Binding the Algoriphagus DUF2141 domain: questions on a nanobody interface

The target is a DUF2141 domain-containing protein from Algoriphagus, and the binder is a nanobody of 112 residues. Both chains are numbered sequentially from the first residue shown. Every effect on binding described here, like every structure, comes out of a prediction model and not a laboratory test, so whether any of these designs really binds is unknown.

Target sequence: MTFLTLLFSLLLSGLHTSQNQASDLHVQIGETRSDRGKILVLVFDQEEGFPDQVDKAFRKFALSPQNGKAELTLSNLPPGKYAFTVLHDEDGDEKMATNFLGIPTEKYGFSNNPRIYFSPPSFESAAVALDGKPKTIQIKLR
Starting binder sequence: EVQLVESGGGLVQAGGSLRLSCVASGITFGLKSMAWYRQPPGNERDWVATINSQGTAYADSVKGRFTVSRDNAKNTLYLQMNSLEPEDTATYYCWDLGRDIWGQGTLVTVSS

The two are predicted to dock like this:
């Protein structure tokens, strides 16, 4: 009885450790239209405020594109779901440029590269799940 | 400038309890994401618990024994630690995930 219990406990411990650890999330963004300006990034760990409420994002970044790309690493993230909103602010005014109809004229993207028609994507469609293993994602600008 | 200060650590017998506090100055906590981490002697810093507007999450090693909470009127994050084990011996840090600000830590020693 005791030997079987010990063996079972060792197997379960080995299966669980990676799922409950903090991990790193590596984010590759591109391709940009130019290396001018900044790539603005909002990171959400909850649905509220996604995709565009800065006050509800838990982190924000401004990255300098190089060769049409930018990279970001978020270290020691707790397990959970995270969603990214990305804008290439070519003019450096930290505002989304739009045409006369209010349609964005600068490149943008979201994690998981969801299809976008007339409304912003849902948090769930853009969410990246961290389960204790390091993860690399690619966000396409459109 | 925002600062986080942990307190409530100390020496406790196995099976005992401690309540850690993390007091934030220069901010209102609100619905921001906060976490507790711990660093056992000679080891890397490990995630313990997270609290945000959608709830709480815990590492498996502490689930059912530890409870994270906050009091926004006092700008204070808490970690209630029950049924302490020698393996819980570590320096405990609070982390404001959004501002990327860590406290200086508070040492917890659990004797067998």
């Amino acid at each position: 009885m005791t030997f079987l219990t010990l063996l079972f406990s060792l197997l379960l411990s080995g299966l669980h450790t990676s799922q409950n650890q903090a991990s790193d999330l590596h984010v590759q963004i591109g391709e940009t239209r130019s290396d001018r300006g900044k790539i603005l990034v909002l990171v959400f760990d909850q649905e509220e405020g996604f995709p565009d409420q800065v006050d509800k994002a838990f982190r924000k970044f401004a990255l300098s594109p190089q060769n049409g790309k930018a990279e970001l690493t978020l270290s020691n993230l707790p397990p959970g779901k995270y969603a990214f909103t990305v804008l290439h602010d070519e003019d450096g005014d930290e505002k989304m440029a739009t045409n006369f109809l209010g349609i964005p004229t600068e490149k943008y993207g979201f994690s998981n590269n969801p299809r976008i028609y007339f409304s912003p994507p849902s948090f769930e469609s853009a969410a990246v799940a961290l389960d204790g293993k390091p993860k690399t994602i690619q966000i396409k600008l459109r | 400038e925002v600062q986080l200060v942990e307190s409530g650590g100390g020496l406790v017998q196995a099976g005992g309890s401690l309540r850690l506090s993390c007091v934030a100055s220069g901010i209102t906590f609100g619905l921001k994401s906060m976490a507790w981490y711990r660093q056992p002697p000679g080891n890397e810093r490990d995630w313990v618990a997270t609290i945000n507007s959608q709830g709480t999450a815990y590492a498996d090693s502490v689930k059912g024994r530890f409870t994270v909470s906050r009091d926004n009127a006092k700008n204070t994050l808490y970690l209630q630690m029950n049924s302490l084990e020698p393996e819980d011996t570590a320096t405990y840090y609070c982390w404001d995930l959004g501002r990327d600000i860590w406290g200086q830590g508070t040492l917890v020693t659990v004797s067998s």

In its modelled pose, the starting design reaches the target with all three CDR loops and part of its framework. In CDR1, the binder's S33 hydrogen-bonds to the target's D45, an acidic residue in a loop. In CDR2, S53 hydrogen-bonds to the neighbouring Q46, and Q54 lies against that same residue. The framework adds Y37, which rests on the target's A22 and hydrogen-bonds to the backbone of N76, and W47, which covers the loop prolines P78 and P79. D60 sits against N20 on a target helix. In CDR3, W95 stacks against N76, while L97 fills the space between F58, on a strand, and P78. The site is therefore mixed: a polar, acidic patch around D45 to E48, a greasy patch around F58 and the prolines, and the positively charged R59 close by.

Each trial below makes one swap on the baseline, meaning the best design so far. Try to answer before reading on.

Q: Trial 1 takes G98, in CDR3, where it lies just within reach of the target's F58 and R59. Identify the impact of G98->L on the binding strength of this binder.

A: Predicted binding strength decreases, by a large margin, and the baseline stays as it was. Glycine has no side chain and makes only slight contact here. With L98 the model no longer settles on a trustworthy placement for this residue. A likely reason is size: leucine brings a large, greasy side chain to a spot where there was none.

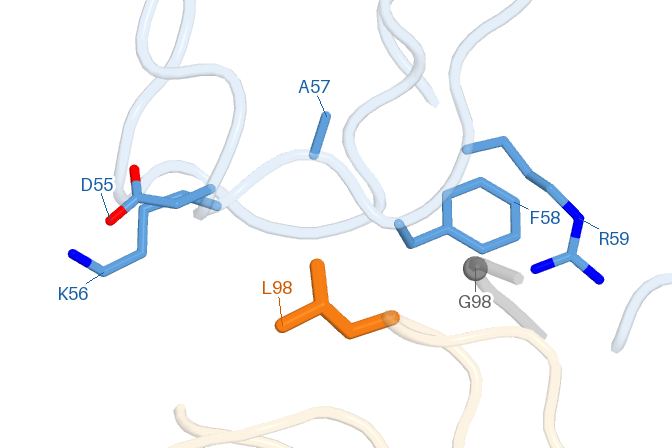
Close-up of G98->L, old side chain gray and new one orange, with the target's D55, K56, A57, F58 and R59 in blue. These views use one predicted model apiece and draw its polar contacts as dashes; only those that persist from model to model count as bonds in the text.

Q: Trial 2 takes Y58, in CDR2, which has no steady contact with the target. Classify the Y58->S variant as affinity-enhancing, affinity-reducing, or neutral toward the target.

A: Neutral, by prediction, and the baseline is kept. The large aromatic ring of Y58 was not doing steady work at the interface, and S58 manages only a glancing touch on the target's N20. With little contact to lose and little gained, no real change is a reasonable result.

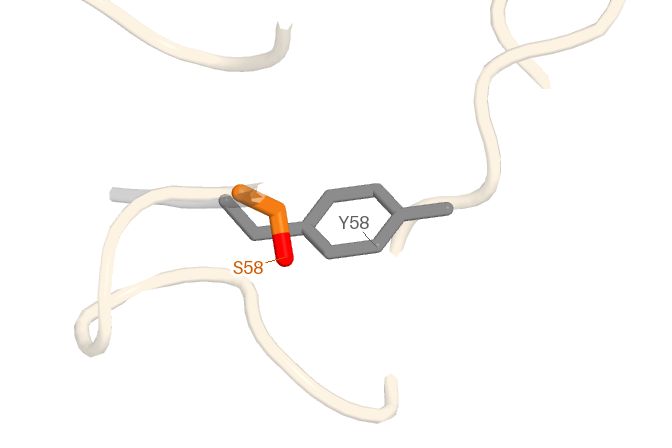
Close-up of Y58->S, with no target residue close enough to be drawn.

Q: Trial 3 takes S33, the CDR1 residue that hydrogen-bonds to the target's D45. What's the likely effect of S33->A?

A: Likely a loss in binding, the model says, and the swap is not carried forward. S33 offers a small polar group to an acidic partner. Alanine's side chain cannot hydrogen-bond, and the model finds no reliable position for A33 against the target. The loss probably reflects that missing polar group, with so small a side chain offering little in exchange.

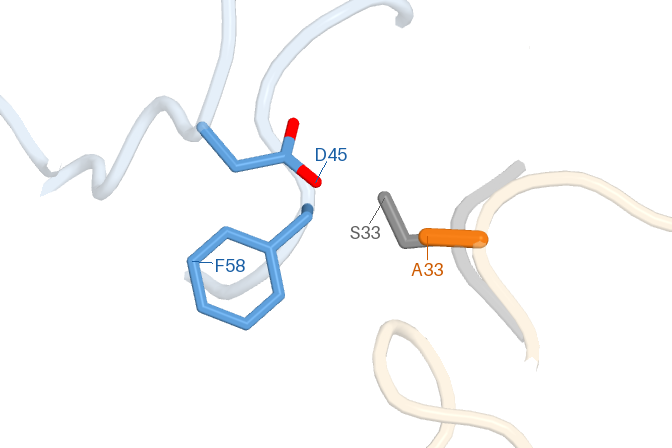
Close-up of S33->A, with the target's D45 and F58.

Q: Trial 4 takes D100, near the end of CDR3, where it just reaches the target's R59. Identify the impact of D100->G on the binding strength of this binder.

A: Binding strength is predicted to decrease, and heavily, so the baseline is unchanged. The original contact is light, but it places a negative charge near a positive one. Glycine removes both the charge and the side chain, and the model can no longer place G100 with any certainty. Losing that favourable charge pairing is the plainest explanation.

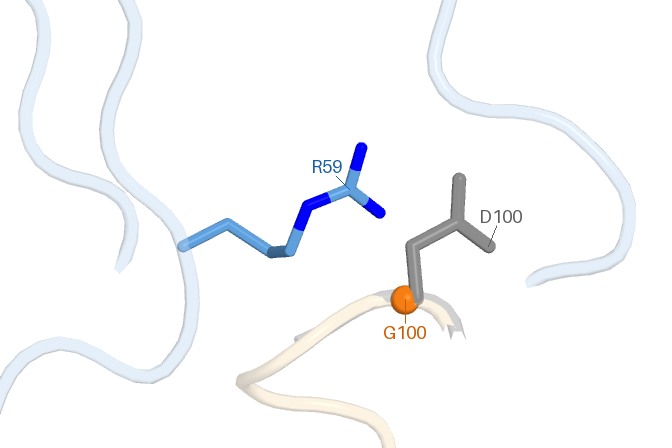
Close-up of D100->G, the variant laid onto the earlier design's pose, with the target's R59.

Q: Trial 5 returns to G98 in CDR3, still only lightly touching the target's F58 and R59. Classify the G98->A variant as affinity-enhancing, affinity-reducing, or neutral toward the target.

A: Affinity-reducing, in the prediction, and the baseline stands. A98 does gain something, since its methyl group now rests against F58. The contacts alone therefore don't explain the loss. Perhaps even this small side chain costs more in fit than its new contact returns.

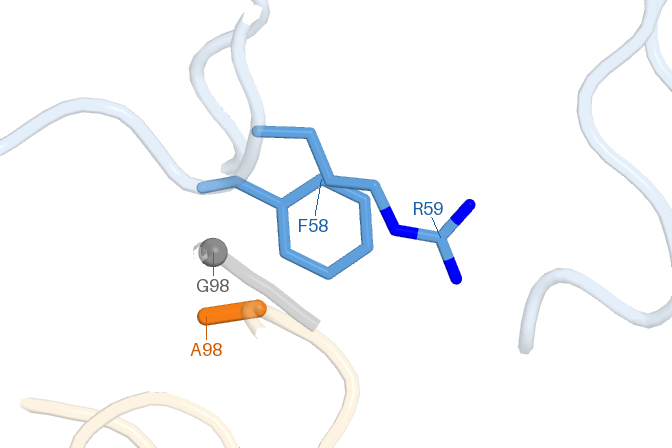
Close-up of G98->A, with the target's F58 and R59.

Q: Trial 6 takes N52, in CDR2, which sits at the edge of the target's D45 and Q46. What's the likely effect of N52->V?

A: Likely a loss in binding, and a large one by the model's reckoning, so N52 stays. Asparagine is polar and suits the polar pair it faces, even through a slight contact. Valine is purely greasy, and the model gives V52 no dependable placement. The mismatch in polarity is the probable cause.

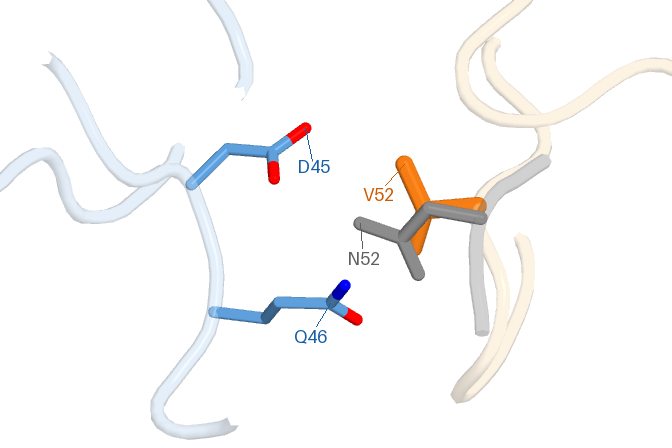
Close-up of N52->V, with the target's D45 and Q46.

Q: Trial 7 goes back to S33 in CDR1, with its hydrogen bond to the target's D45. Identify the impact of S33->P on the binding strength of this binder.

A: Predicted binding strength is essentially unaffected, and the baseline is kept. Proline gives up the bond to D45, but P33 lies against the target's F58 instead. One greasy contact may roughly pay for one lost polar contact, something the smaller alanine did not achieve at this position.

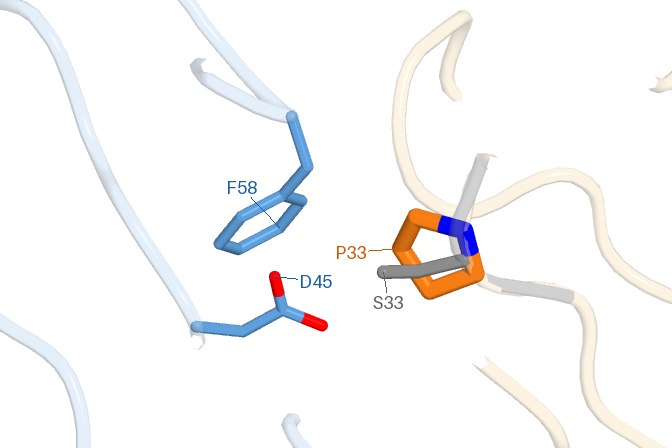
Close-up of S33->P, with the target's D45 and F58.

Q: Trial 8 takes L97, the CDR3 residue wedged against the target's F58 and P78. Classify the L97->I variant as affinity-enhancing, affinity-reducing, or neutral toward the target.

A: Affinity-reducing, as modelled, and L97 remains. Isoleucine is just as greasy and has the same number of atoms, but it carries its bulk in a different shape. The model loses its confident placement of the residue. Since greasiness is unchanged, shape is the likelier culprit, though the contacts don't prove it.

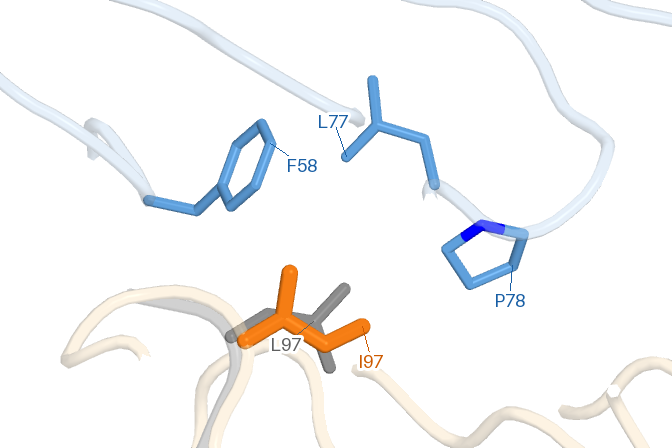
Close-up of L97->I, with the target's F58, L77 and P78.

Q: Trial 9 takes T50, at the start of CDR2, which only grazes the target's P78. What's the likely effect of T50->N?

A: Likely a gain in binding, according to the model, and the swap is carried forward: the baseline now has N50. The new side chain settles firmly against P78 where threonine made only a light touch. Asparagine is slightly larger, which may be what lets it cover the proline better.

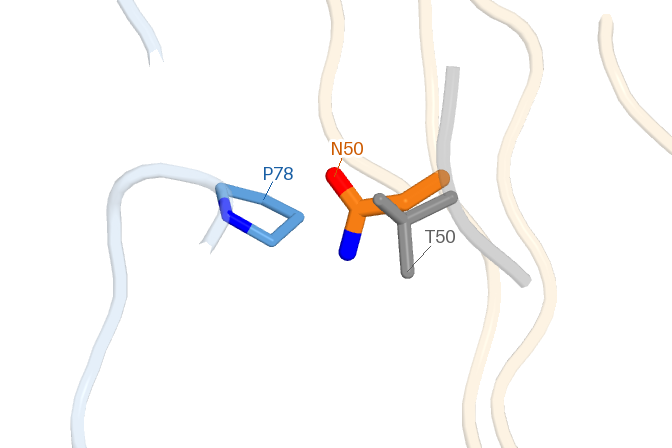
Close-up of T50->N, with the target's P78.

Q: Trial 10 tests L97 again, on the baseline with N50. Here L97 packs against the target's F58 and P78, and its backbone hydrogen-bonds to R59. Identify the impact of L97->F on the binding strength of this binder.

A: Binding strength decreases in the prediction, and the baseline is unchanged. F97 still covers F58 and P78, but the backbone bond to R59 is gone, and so is a hydrogen bond between the binder's N52 and the target's D45. W47 picks up contacts with the target's Q21 and A22, which evidently don't compensate. The larger aromatic ring may fit only by disturbing its surroundings.

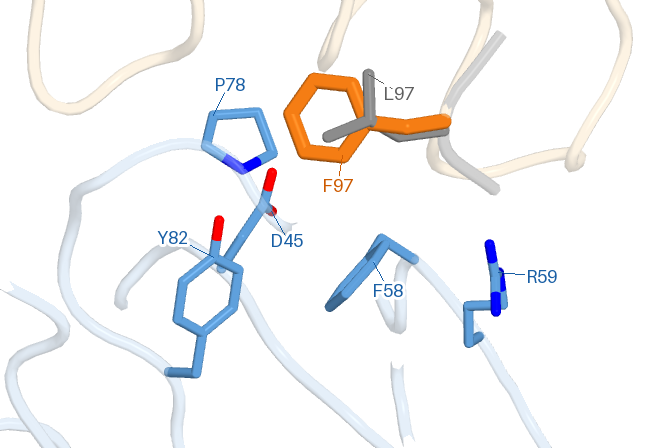
Close-up of L97->F, with the target's D45, F58, R59, P78 and Y82.

Q: Trial 11 takes W95, the CDR3 tryptophan that lies flush against the target's N76. Classify the W95->Q variant as affinity-enhancing, affinity-reducing, or neutral toward the target.

A: Affinity-reducing, by prediction, so W95 is kept. Q95 is left with only a faint contact to N76. The binder's Y37 moves onto N76 and fills in for some of what is lost, but apparently not enough. Glutamine is smaller and lacks tryptophan's broad aromatic surface, which likely accounts for the loss.

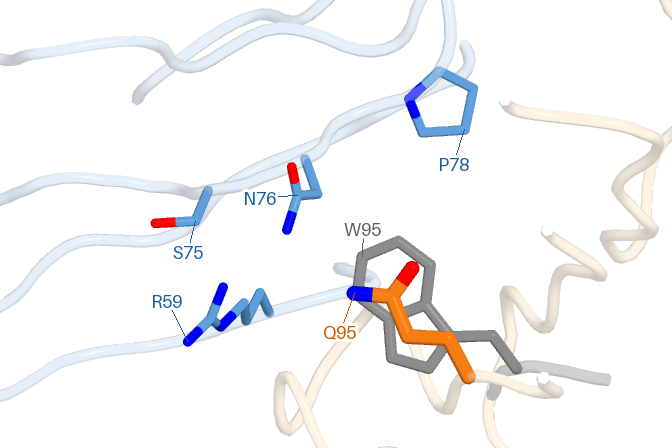
Close-up of W95->Q, with the target's R59, S75, N76 and P78.

Q: Trial 12 takes G55, a CDR2 residue with no steady contact with the target. What's the likely effect of G55->N?

A: Likely a gain in binding, and a large one in the model, so N55 joins the baseline. Oddly, N55 makes no steady contact either. The changes appear elsewhere on the binder: K32 hydrogen-bonds to the backbone of the target's A57, N52 packs against Q46, and S53 hydrogen-bonds to E48. The benefit seems indirect, and the contacts don't show how N55 brings it about.

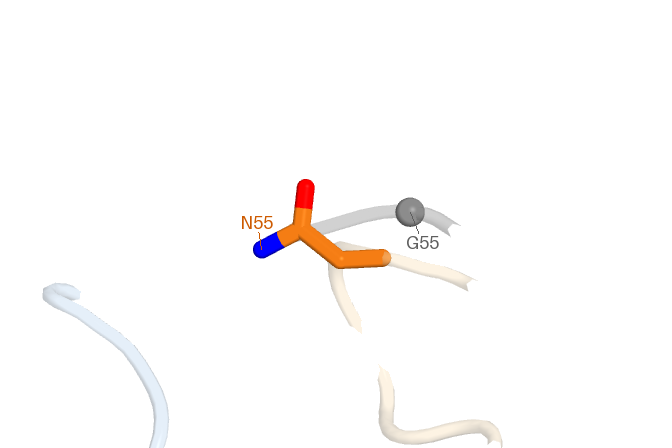
Close-up of G55->N, with no target residue close enough to be drawn.

Q: Trial 13 tests G98 on the baseline with N50 and N55, where the glycine's backbone now hydrogen-bonds to the target's R59. Identify the impact of G98->Q on the binding strength of this binder.

A: Predicted binding strength decreases, and G98 stays. Q98 lies against F58 but loses the backbone bond to R59. The binder also loses K32's bond to the backbone of A57, along with N52's hydrogen bond to D45 and its packing there. One new contact is a poor trade for several lost ones, and the added bulk of glutamine may be what upsets them.

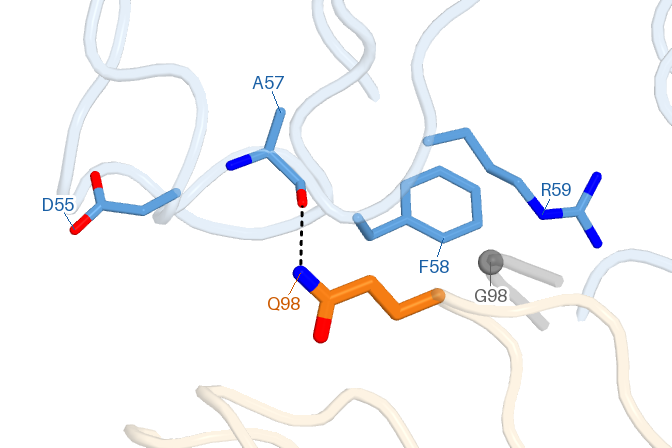
Close-up of G98->Q, with the target's D55, A57, F58 and R59.

Q: Trial 14 tests N52 again. On the current baseline this CDR2 residue hydrogen-bonds to the target's D45, through both its side chain and its backbone, and packs on D45 and Q46. Classify the N52->D variant as affinity-enhancing, affinity-reducing, or neutral toward the target.

A: Affinity-reducing, and strongly so in the prediction; the baseline keeps N52. Aspartate is nearly the same size as asparagine, but it is negatively charged, and so is D45. Two like charges side by side probably repel, which fits the model's failure to find a believable placement for D52.

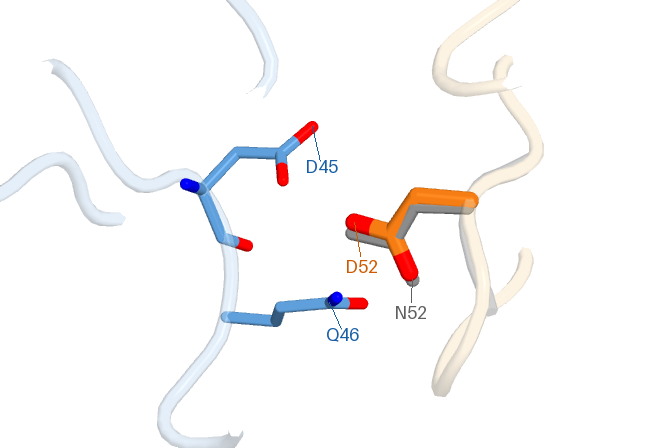
Close-up of N52->D, the variant laid onto the earlier design's pose, with the target's D45 and Q46.

Q: Trial 15 goes back to D100 in CDR3, still only brushing the target's R59. What's the likely effect of D100->E?

A: Likely a gain in binding, the model suggests, and E100 enters the baseline. The new side chain forms a salt bridge with R59, hydrogen-bonds to the backbone of the target's S75 and packs against S75. The binder's W95 also gains a hydrogen bond to the backbone of N76, while L97 loses its backbone bond to R59. Glutamate keeps the negative charge on a longer side chain, which probably helps it reach R59.

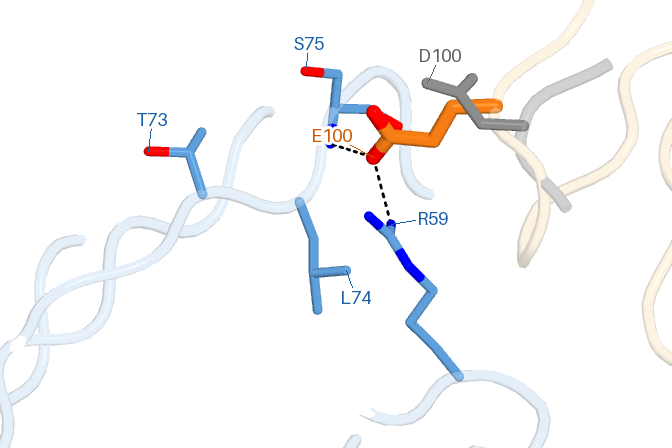
Close-up of D100->E, with the target's R59, T73, L74 and S75.

Q: Trial 16 repeats a swap at G98, this time on the baseline that includes E100. Identify the impact of G98->Q on the binding strength of this binder.

A: Binding strength is predicted to be about the same, so the swap is not carried forward. Q98 again lies against the target's F58, but here its backbone keeps the hydrogen bond to R59, and the binder's E100 also packs on R59. Keeping that backbone bond may be why glutamine is tolerated in this setting.

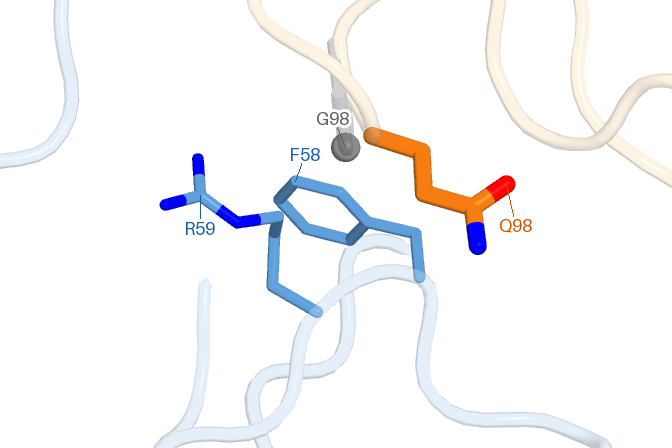
Close-up of G98->Q, with the target's F58 and R59.

The overall best is the baseline left by trial 15: the starting design with T50->N, G55->N and D100->E. The model predicts far stronger binding than for the start, with a confident interface.

Final binder sequence: EVQLVESGGGLVQAGGSLRLSCVASGITFGLKSMAWYRQPPGNERDWVANINSQNTAYADSVKGRFTVSRDNAKNTLYLQMNSLEPEDTATYYCWDLGREIWGQGTLVTVSS

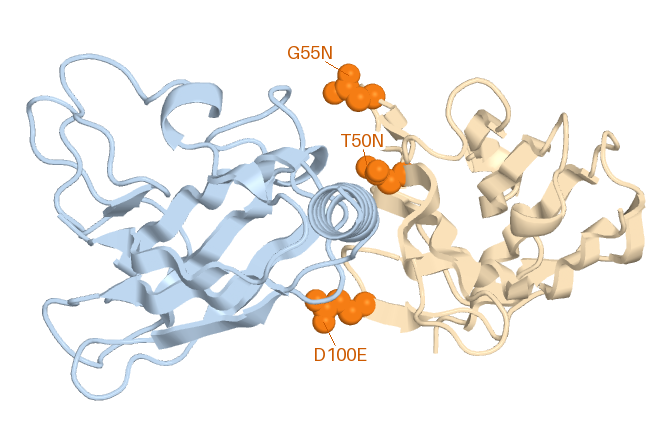
The whole final complex, target pale blue and binder pale orange, with the side chains that differ from the start as orange spheres.

What does this target want from a binder? Around D45 to E48, the predictions favor polar, uncharged side chains. N52 is the clearest case, since both a greasy valine and an acidic aspartate are heavily penalized. S53 and Q54 also bond to this patch, though neither was varied. Position 33 accepts serine, or proline leaning on F58, but not alanine.

Around F58 and the prolines, the predictions favor a snug greasy fit. Leucine is best of the three residues tried at position 97, and N50 covers P78 better than threonine does. W95 should stay broad and aromatic against N76. Y37 and W47 support the same region but were never swapped.

Facing R59, the predictions favor a negative charge with reach: glutamate over aspartate at position 100, and glycine far behind. Position 98 is safest as glycine. Leucine, alanine and, in one setting, glutamine all weaken predicted binding there, and glutamine is merely neutral once E100 is in place.

Two positions away from direct contact round out the picture. N55 helps for reasons the contacts leave open, and Y58 can become serine at no predicted cost. What to avoid, then, is acid beside D45, grease at position 52, added bulk at position 98, and the loss of the negative charge near R59.